Student: The target is TsaE, a tRNA threonylcarbamoyladenosine biosynthesis protein from Marinococcus: MTEWVIDTSSPGETAAWGELLGRQAETDEKIWLLGSLGAGKTHFAKGFARGLGVTAMVNSPSFTIVKEYEGRLPLFHIDLYRLSEEEAEEIGIEEYFEAGGVSLLEWPIRLEQWPEDRLEVEIQYTGETSRQLTLKAVGERWKEKMKELQNDENARN

The starting design is a 67-residue minibinder: SLRERYVKIGEEFLDWYYKKYKEKGEPKNYEELKEFFLIFIKEMGYNDLTEEDIKKILPLLEDELGL

The two are predicted to dock like this:
């Protein structure tokens, strides 16, 4: 499992990392988005959507469970926090994984069958405007992609 | 810590709001969020929260909801 730790000093910087990943997004990518209230998950998600070319206002799916947007690829923004495993299965969450879009999943630990190919993004509070992003690649596709992203970022400065 | 308490209260608000207003959907804007949060703290008996506490909690909710 490959891990990349990134410090950000503003909500805009956290969103910019999301934007980078959205610009690079490919079909059927699954991204776990983890963090406590106010950690910056929605800032990251808005950046990701912007990078994917979504023009609609992106809001948290905490109360609607799934929100769908159209960008360069379909974006499925999913929050499983308030669902049991049985409820998540009933709404067919796995169908989004194969729908040709990109899935951002908050609180995905509820699923019994984990996608073996995923990026885990954990956002931790480190100060009023600062955060620590921990990116963990799971599966060979994401491990290779993350190495490329790290190499590109180091070359840029 | 004080931030941990604020996060806990904010998460309790989200659970409370979801249970009571599921059919209505998420708060439309900051003003509506604040209105329901004030109802929440009254109902739950958070009598010790100051205006400064509320000013620290509401931004966490605003950021989480994308308002």
């Amino acid at each position: 499992m490959t891990e990349w730790v990134i410090d950000t000093s503003s909500p805009g910087e956290t969103a910019a990392w999301g934007e980078l990943l959205g610009r690079q997004a490919e079909t059927d990518e699954k991204i776990w988005l983890l963090g406590s209230l106010g950690a910056g998950k929605t800032h990251f998600a808005k950046g990701f959507a912007r990078g994917l070319g979504v023009t609609a206002m992106v809001n948290s799916p905490s109360f609607t469970i799934v929100k769908e947007y159209e960008g360069r690829l379909p974006l499925f923004h999913i929050d499983l926090y308030r669902l049991s495993e049985e409820e998540a299965e009933e709404i067919g969450i796995e169908e989004y994984f194969e729908a040709g879009g990109v899935s951002l999943l908050e609180w995905p630990i509820r699923l019994e069958q984990w996608p073996e190919d995923r990026l885990e993004v954990e956002i931790q509070y480190t100060g009023e405007t600062s955060r620590q992003l921990t990116l963990k690649a799971v599966g060979e596709r994401w491990k290779e992609k993350m190495k490329e992203l790290q190499n590109d970022e180091n070359a840029r400065n | 810590s004080l931030r941990e308490r604020y996060v806990k209260i904010g998460e309790e608000f989200l659970d409370w709001y979801y249970k009571k207003y599921k059919e209505k959907g998420e708060p439309k804007n900051y003003e509506e969020l604040k209105e329901f949060f004030l109802i929440f703290i009254k109902e739950m008996g958070y009598n010790d929260l100051t205006e400064e506490d509320i000013k620290k909690i509401l931004p966490l909710l605003e950021d989480e909801l994308g308002l």

Where do they meet?

Tutor: The binder's first and third helices and a loop cover a site made largely of target loops. The target offers Leu37, Phe63, Tyr81 and Trp107 for packing, along with positively charged Lys41, Lys67 and Arg82. Every structure and outcome here is computed, not measured.

Student: Step one combines R3A, L14P, E26M and D63E. Binder Arg3 touches target Tyr125, Leu14 and Glu26 touch target Phe63, Glu26 pairs with target Lys67, and Asp63 grazes target Thr42 and His43. Is predicted binding stronger or weaker?

Tutor: Far weaker, with no reliable pose. Proline may disrupt the first helix, though no mutation is isolated. The start remains our working design until something beats it.

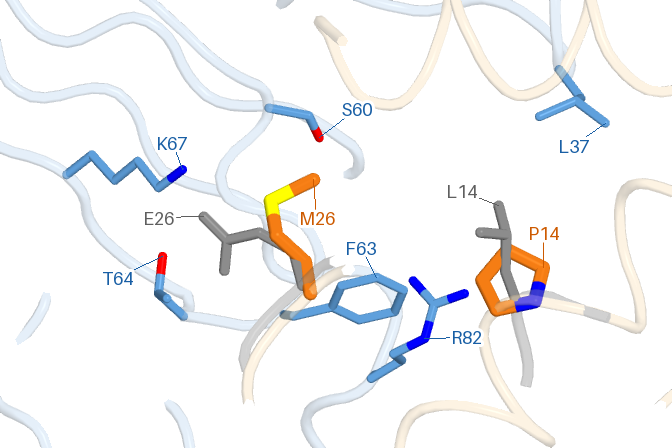
E26M and L14P laid onto the earlier pose near target Phe63 and Lys67, with old side chains gray, new ones orange and target residues blue. Dashes in these pictures mark polar contacts in a single prediction; the text counts only contacts that most of the models share.

Student: Next come L2E, D15E, Y18I and L60I. Binder Leu2 has no steady partner, Asp15 pairs with target Arg82, Tyr18 touches target Phe63 and Arg82, and Leu60 meets target Leu37. Is this predicted to bind better?

Tutor: No, comparably. Glu15 loses the salt bridge, while both isoleucines keep the old packing and Ile18 adds target Tyr81, perhaps compensating.

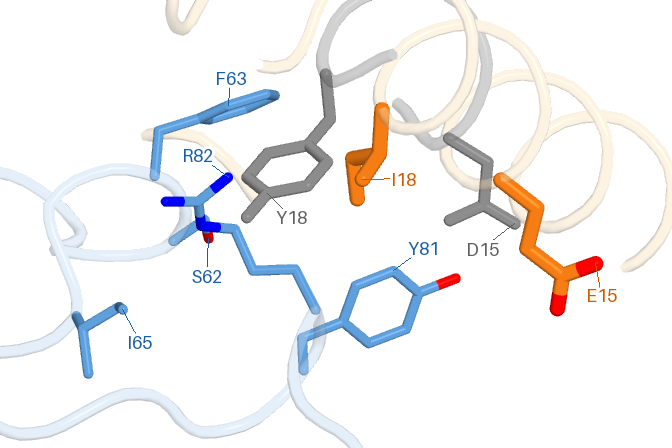
Y18I and D15E beside target Phe63, Tyr81 and Arg82.

Student: L65Y replaces a leucine that touches target Phe63 and shares a backbone hydrogen bond with target Ser60. How does the prediction rank it?

Tutor: Level with the working design. Tyr65 only brushes target Ser62, but new hydrogen bonds elsewhere, to target Tyr81 and Ser62, may offset that.

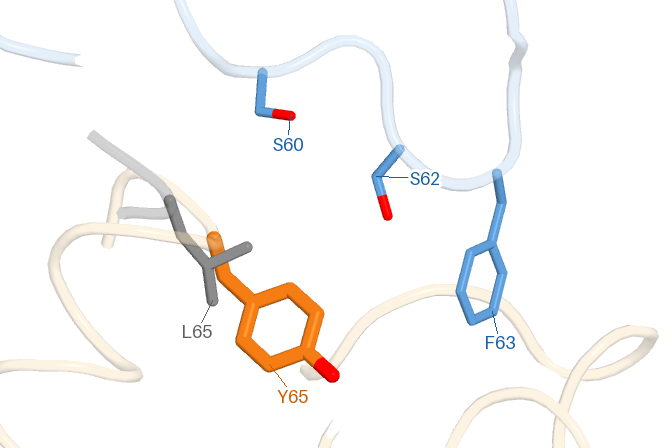
L65Y beside target Ser60, Ser62 and Phe63.

Student: Y18I and L65S together replace two residues touching target Phe63. Is the prediction better, worse or a tie?

Tutor: Worse, without a dependable pose. Each position tolerates change in an earlier step, so shrinking both may remove too much packing.

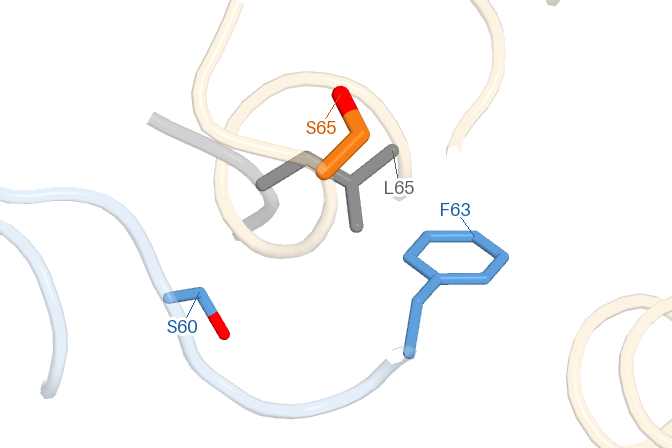
L65S with target Ser60 and Phe63.

Student: D15K reverses the charge facing target Arg82, and L60I reshapes a contact with target Leu37. Is predicted binding worse?

Tutor: No, comparable. Lys15 finds no lasting partner and Ile60 keeps its packing, so the salt bridge seems dispensable in this design.

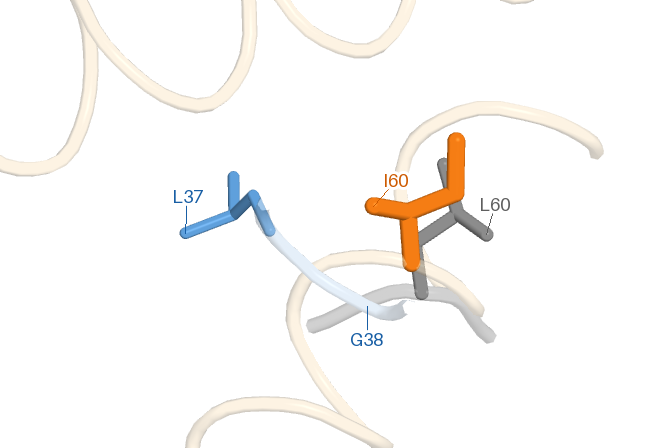
L60I beside target Leu37 and Gly38.

Student: P27A replaces a loop proline resting against target Phe63. Stronger or weaker in the model?

Tutor: Neither; about equal. Ala27 loses that contact, while the first helix gains contacts with target Tyr81, possibly balancing the losses.

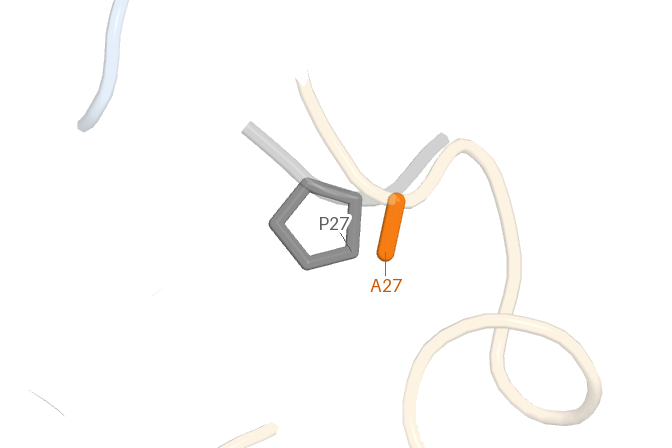
P27A, with the old binder laid onto the new pose and no target residue close enough to draw.

Student: Consider R3M, G10L, D15K and Y18F. Binder Arg3 touches target Tyr125, Gly10 grazes target Leu37, and Asp15 and Tyr18 both meet target Arg82. Is this the better predicted binder?

Tutor: No, worse. Met3 and Phe18 keep their packing, and Lys15 loses the salt bridge. Leu10 reaches target Leu37 as binder Leu60 and Leu61 leave it. The added bulk may displace the third helix, but four mutations obscure the cause.

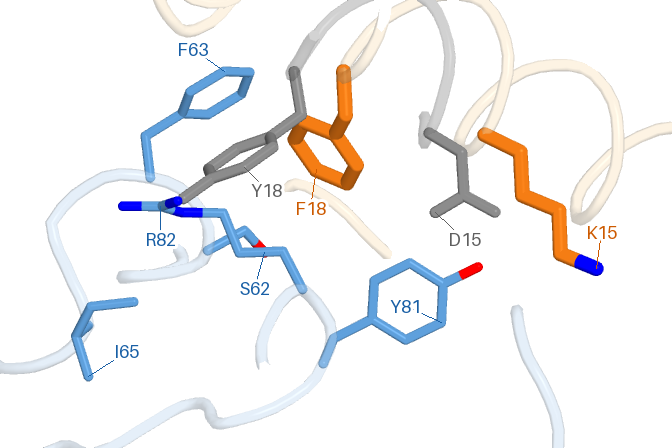
Y18F and D15K beside target Phe63, Tyr81 and Arg82.

Student: P27A with L65R changes two residues lying against target Phe63. Where does its predicted binding rank?

Tutor: Below the working design. Both lose Phe63, and Arg65 hydrogen-bonds to target Ser62. Since P27A alone ties, suspicion falls on arginine, whose charge may suit this lysine- and arginine-bearing site poorly.

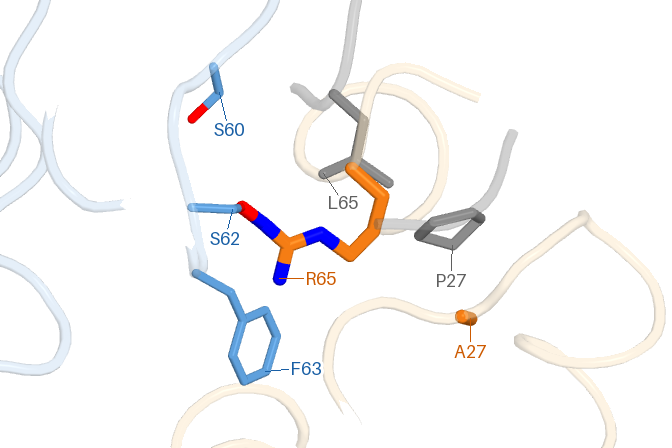
L65R and P27A with target Ser60, Ser62 and Phe63.

Student: Now R3P, V7I, E26R and E64D. Binder Arg3 touches target Tyr125, Val7 skims target Ser36 and Leu37, and Glu26 and Glu64 pair with target Lys67 and Lys41, respectively. Better, worse or a tie in the model?

Tutor: A tie. Both salt bridges go and Pro3 loses contact. Ile7 now meets target Leu37 and Tyr125, and Asp64 gains a backbone hydrogen bond with target Ser62, which may compensate.

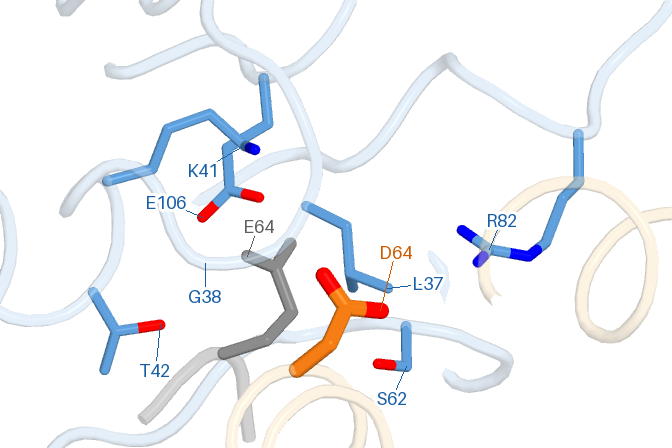
E64D near target Leu37, Lys41 and Ser62.

Student: D63T and E64N remove two acids, one grazing target Thr42 and His43, the other engaging target Leu37, Lys41 and Thr42. Is binding expected to be worse?

Tutor: Yes, worse. Thr63 still only grazes, and Asn64 keeps just Leu37. The Asp64 variant ties without the salt bridge, so negative charge here may matter more than that particular pairing.

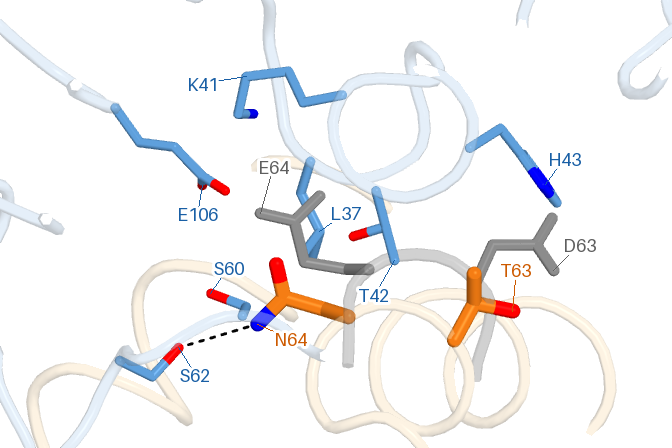
E64N and D63T near target Lys41, Thr42 and His43.

Student: L61F enlarges a residue touching target Leu37. Is modelled binding stronger or weaker?

Tutor: About equal. Phe61 meets the same leucine, so the ring apparently adds little.

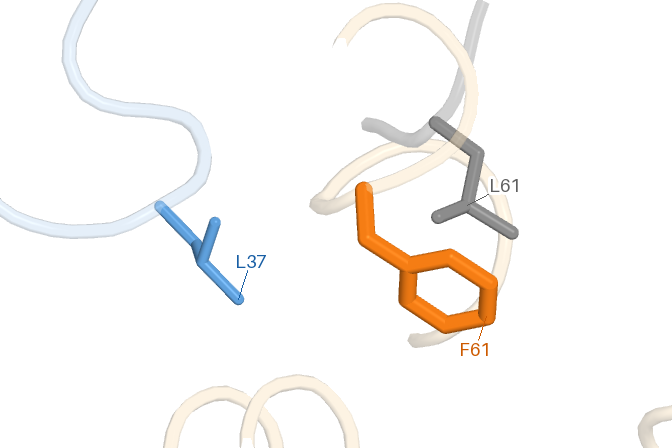
L61F beside target Leu37.

Student: E11Y and L60I also change residues touching target Leu37. Is this predicted to be the better binder?

Tutor: Yes, and both enter the working design. Tyr11 hydrogen-bonds to the backbone of target Leu37 and nestles against target Leu37, Tyr81 and Trp107. Ile60 keeps its contact. L60I appears in earlier ties, so the likelier cause is tyrosine, whose ring suits this nonpolar patch, though it is never tried alone.

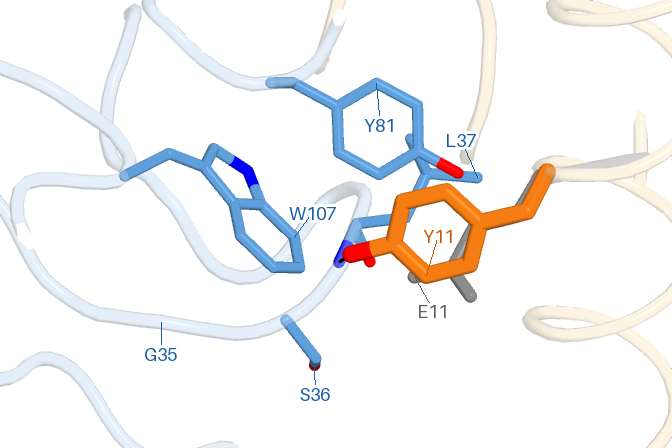
E11Y among target Leu37, Tyr81 and Trp107.

Student: K22I changes a first-helix lysine with no stable target contact. How does the prediction rank it?

Tutor: Above the working design, so it is kept. Ile22 reaches target Phe63, probably helping to bury that hydrophobic ring.

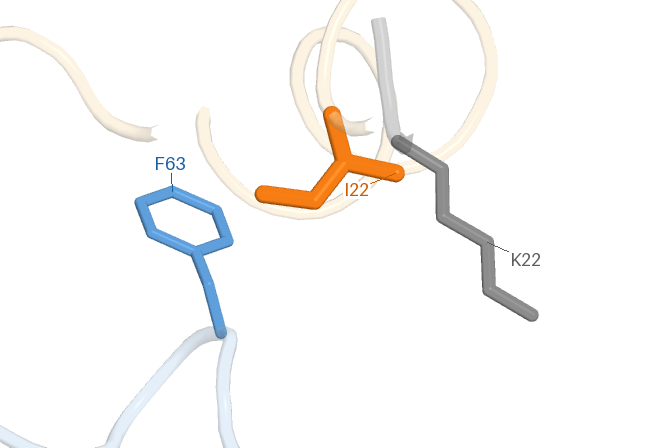
K22I beside target Phe63.

Student: Take L14R, K19E, N47D and E62Q. Binder Leu14 touches target Phe63 and has a backbone hydrogen bond with target Arg82; the others lack steady partners. Is the prediction better, worse or a tie?

Tutor: Better, and all four carry forward. Arg14 keeps those contacts, adds packing with target Leu37 and Ser62, and hydrogen-bonds to Ser62. Its long, polar-tipped chain may gain enough to outweigh repulsion from Arg82. The other three still lack partners, but could contribute through overall charge or stability.

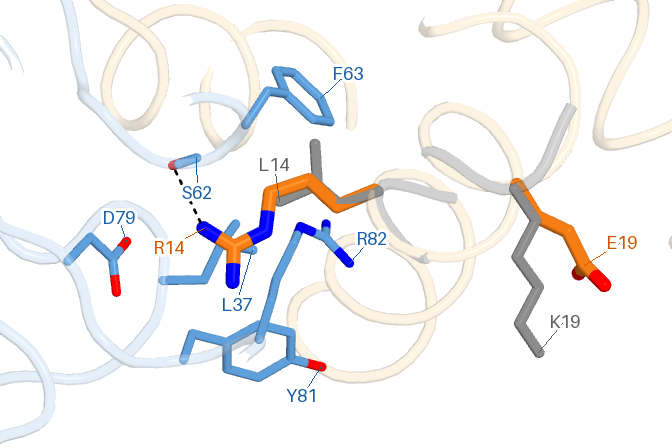
L14R and K19E with target Leu37, Ser62, Phe63 and Arg82.

Student: I41V trims a second-helix residue with no regular target contact. Is predicted binding worse?

Tutor: No, comparable, so the working design keeps isoleucine. Valine makes no steady contact either, which probably explains the tie.

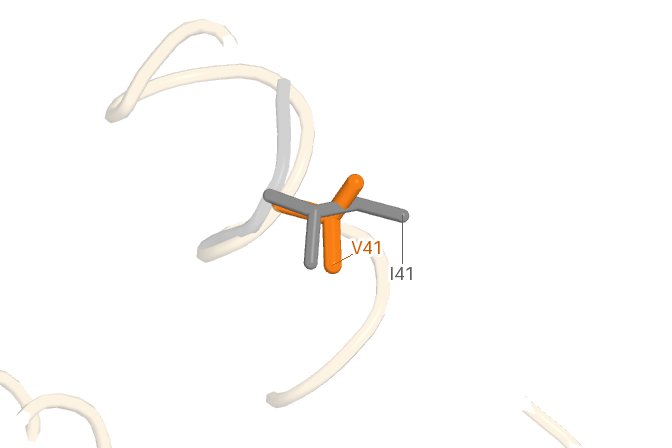
I41V, with no target residue near enough to draw.

Student: D15W replaces an aspartate that now touches and hydrogen-bonds to target Tyr81 while pairing with target Arg82. Stronger or weaker in the prediction?

Tutor: Far weaker, so it is dropped. Trp15 merely lies against Arg82. Glutamate and lysine variants tie earlier without the salt bridge, so tryptophan's bulk, or losing Tyr81 in this more developed interface, is the likelier problem.

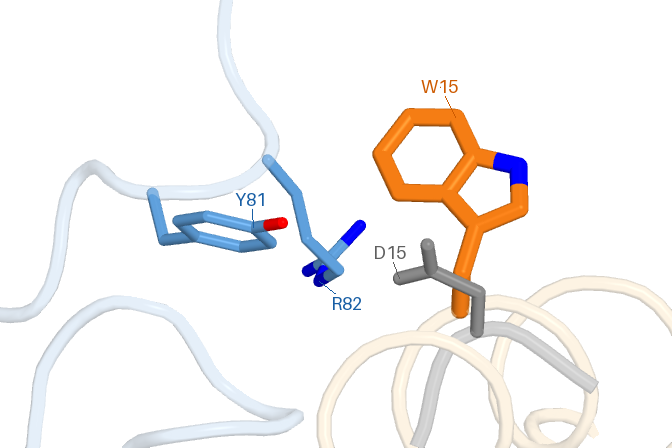
D15W beside target Tyr81 and Arg82.

Student: What about R14L, D15K, Y18I and I22K? Binder Arg14, Tyr18 and Ile22 all touch target Phe63, and Asp15 holds target Tyr81 and Arg82. Is this predicted to bind better?

Tutor: No, far worse, with no trustworthy pose. It reverses two retained mutations and probably thins the packing around Phe63, but the individual effects cannot be separated.

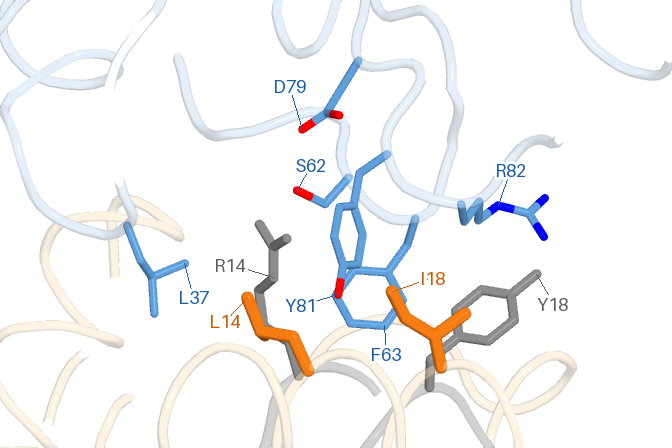
R14L and Y18I with target Ser62, Phe63 and Arg82.

Student: Which design is best overall?

Tutor: The one carrying E11Y, L14R, K19E, K22I, N47D, L60I and E62Q. It has a confidently modelled interface and is predicted to bind far better than the start: SLRERYVKIGYEFRDWYYEKYIEKGEPKNYEELKEFFLIFIKEMGYDDLTEEDIKKILPILQDELGL

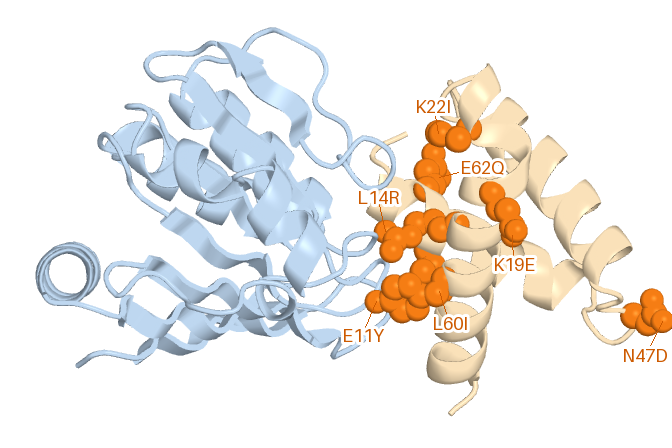
The final complex, with the target pale blue, the binder pale orange and side chains that differ from the start as orange spheres.

Student: So what does this target want from a binder?

Tutor: The predictions favor covering two nonpolar patches. Around target Leu37, they favor a hydrogen-bonding aromatic at binder position 11, reaching target Tyr81 and Trp107, with hydrophobic residues at 60 and 61. Around target Phe63, they favor binder Tyr17, Tyr18, Ile22 and Leu65. Binder Arg14 spans both patches and bonds to target Ser62.

They also favor keeping the small acid at binder position 15, facing target Tyr81 and Arg82, and negative charge at 63 and 64, near target His43 and Lys41. They disfavor tryptophan at 15 and, less certainly because those mutations come in combinations, proline at 14, arginine at 65, and shrinking 18 and 65 together.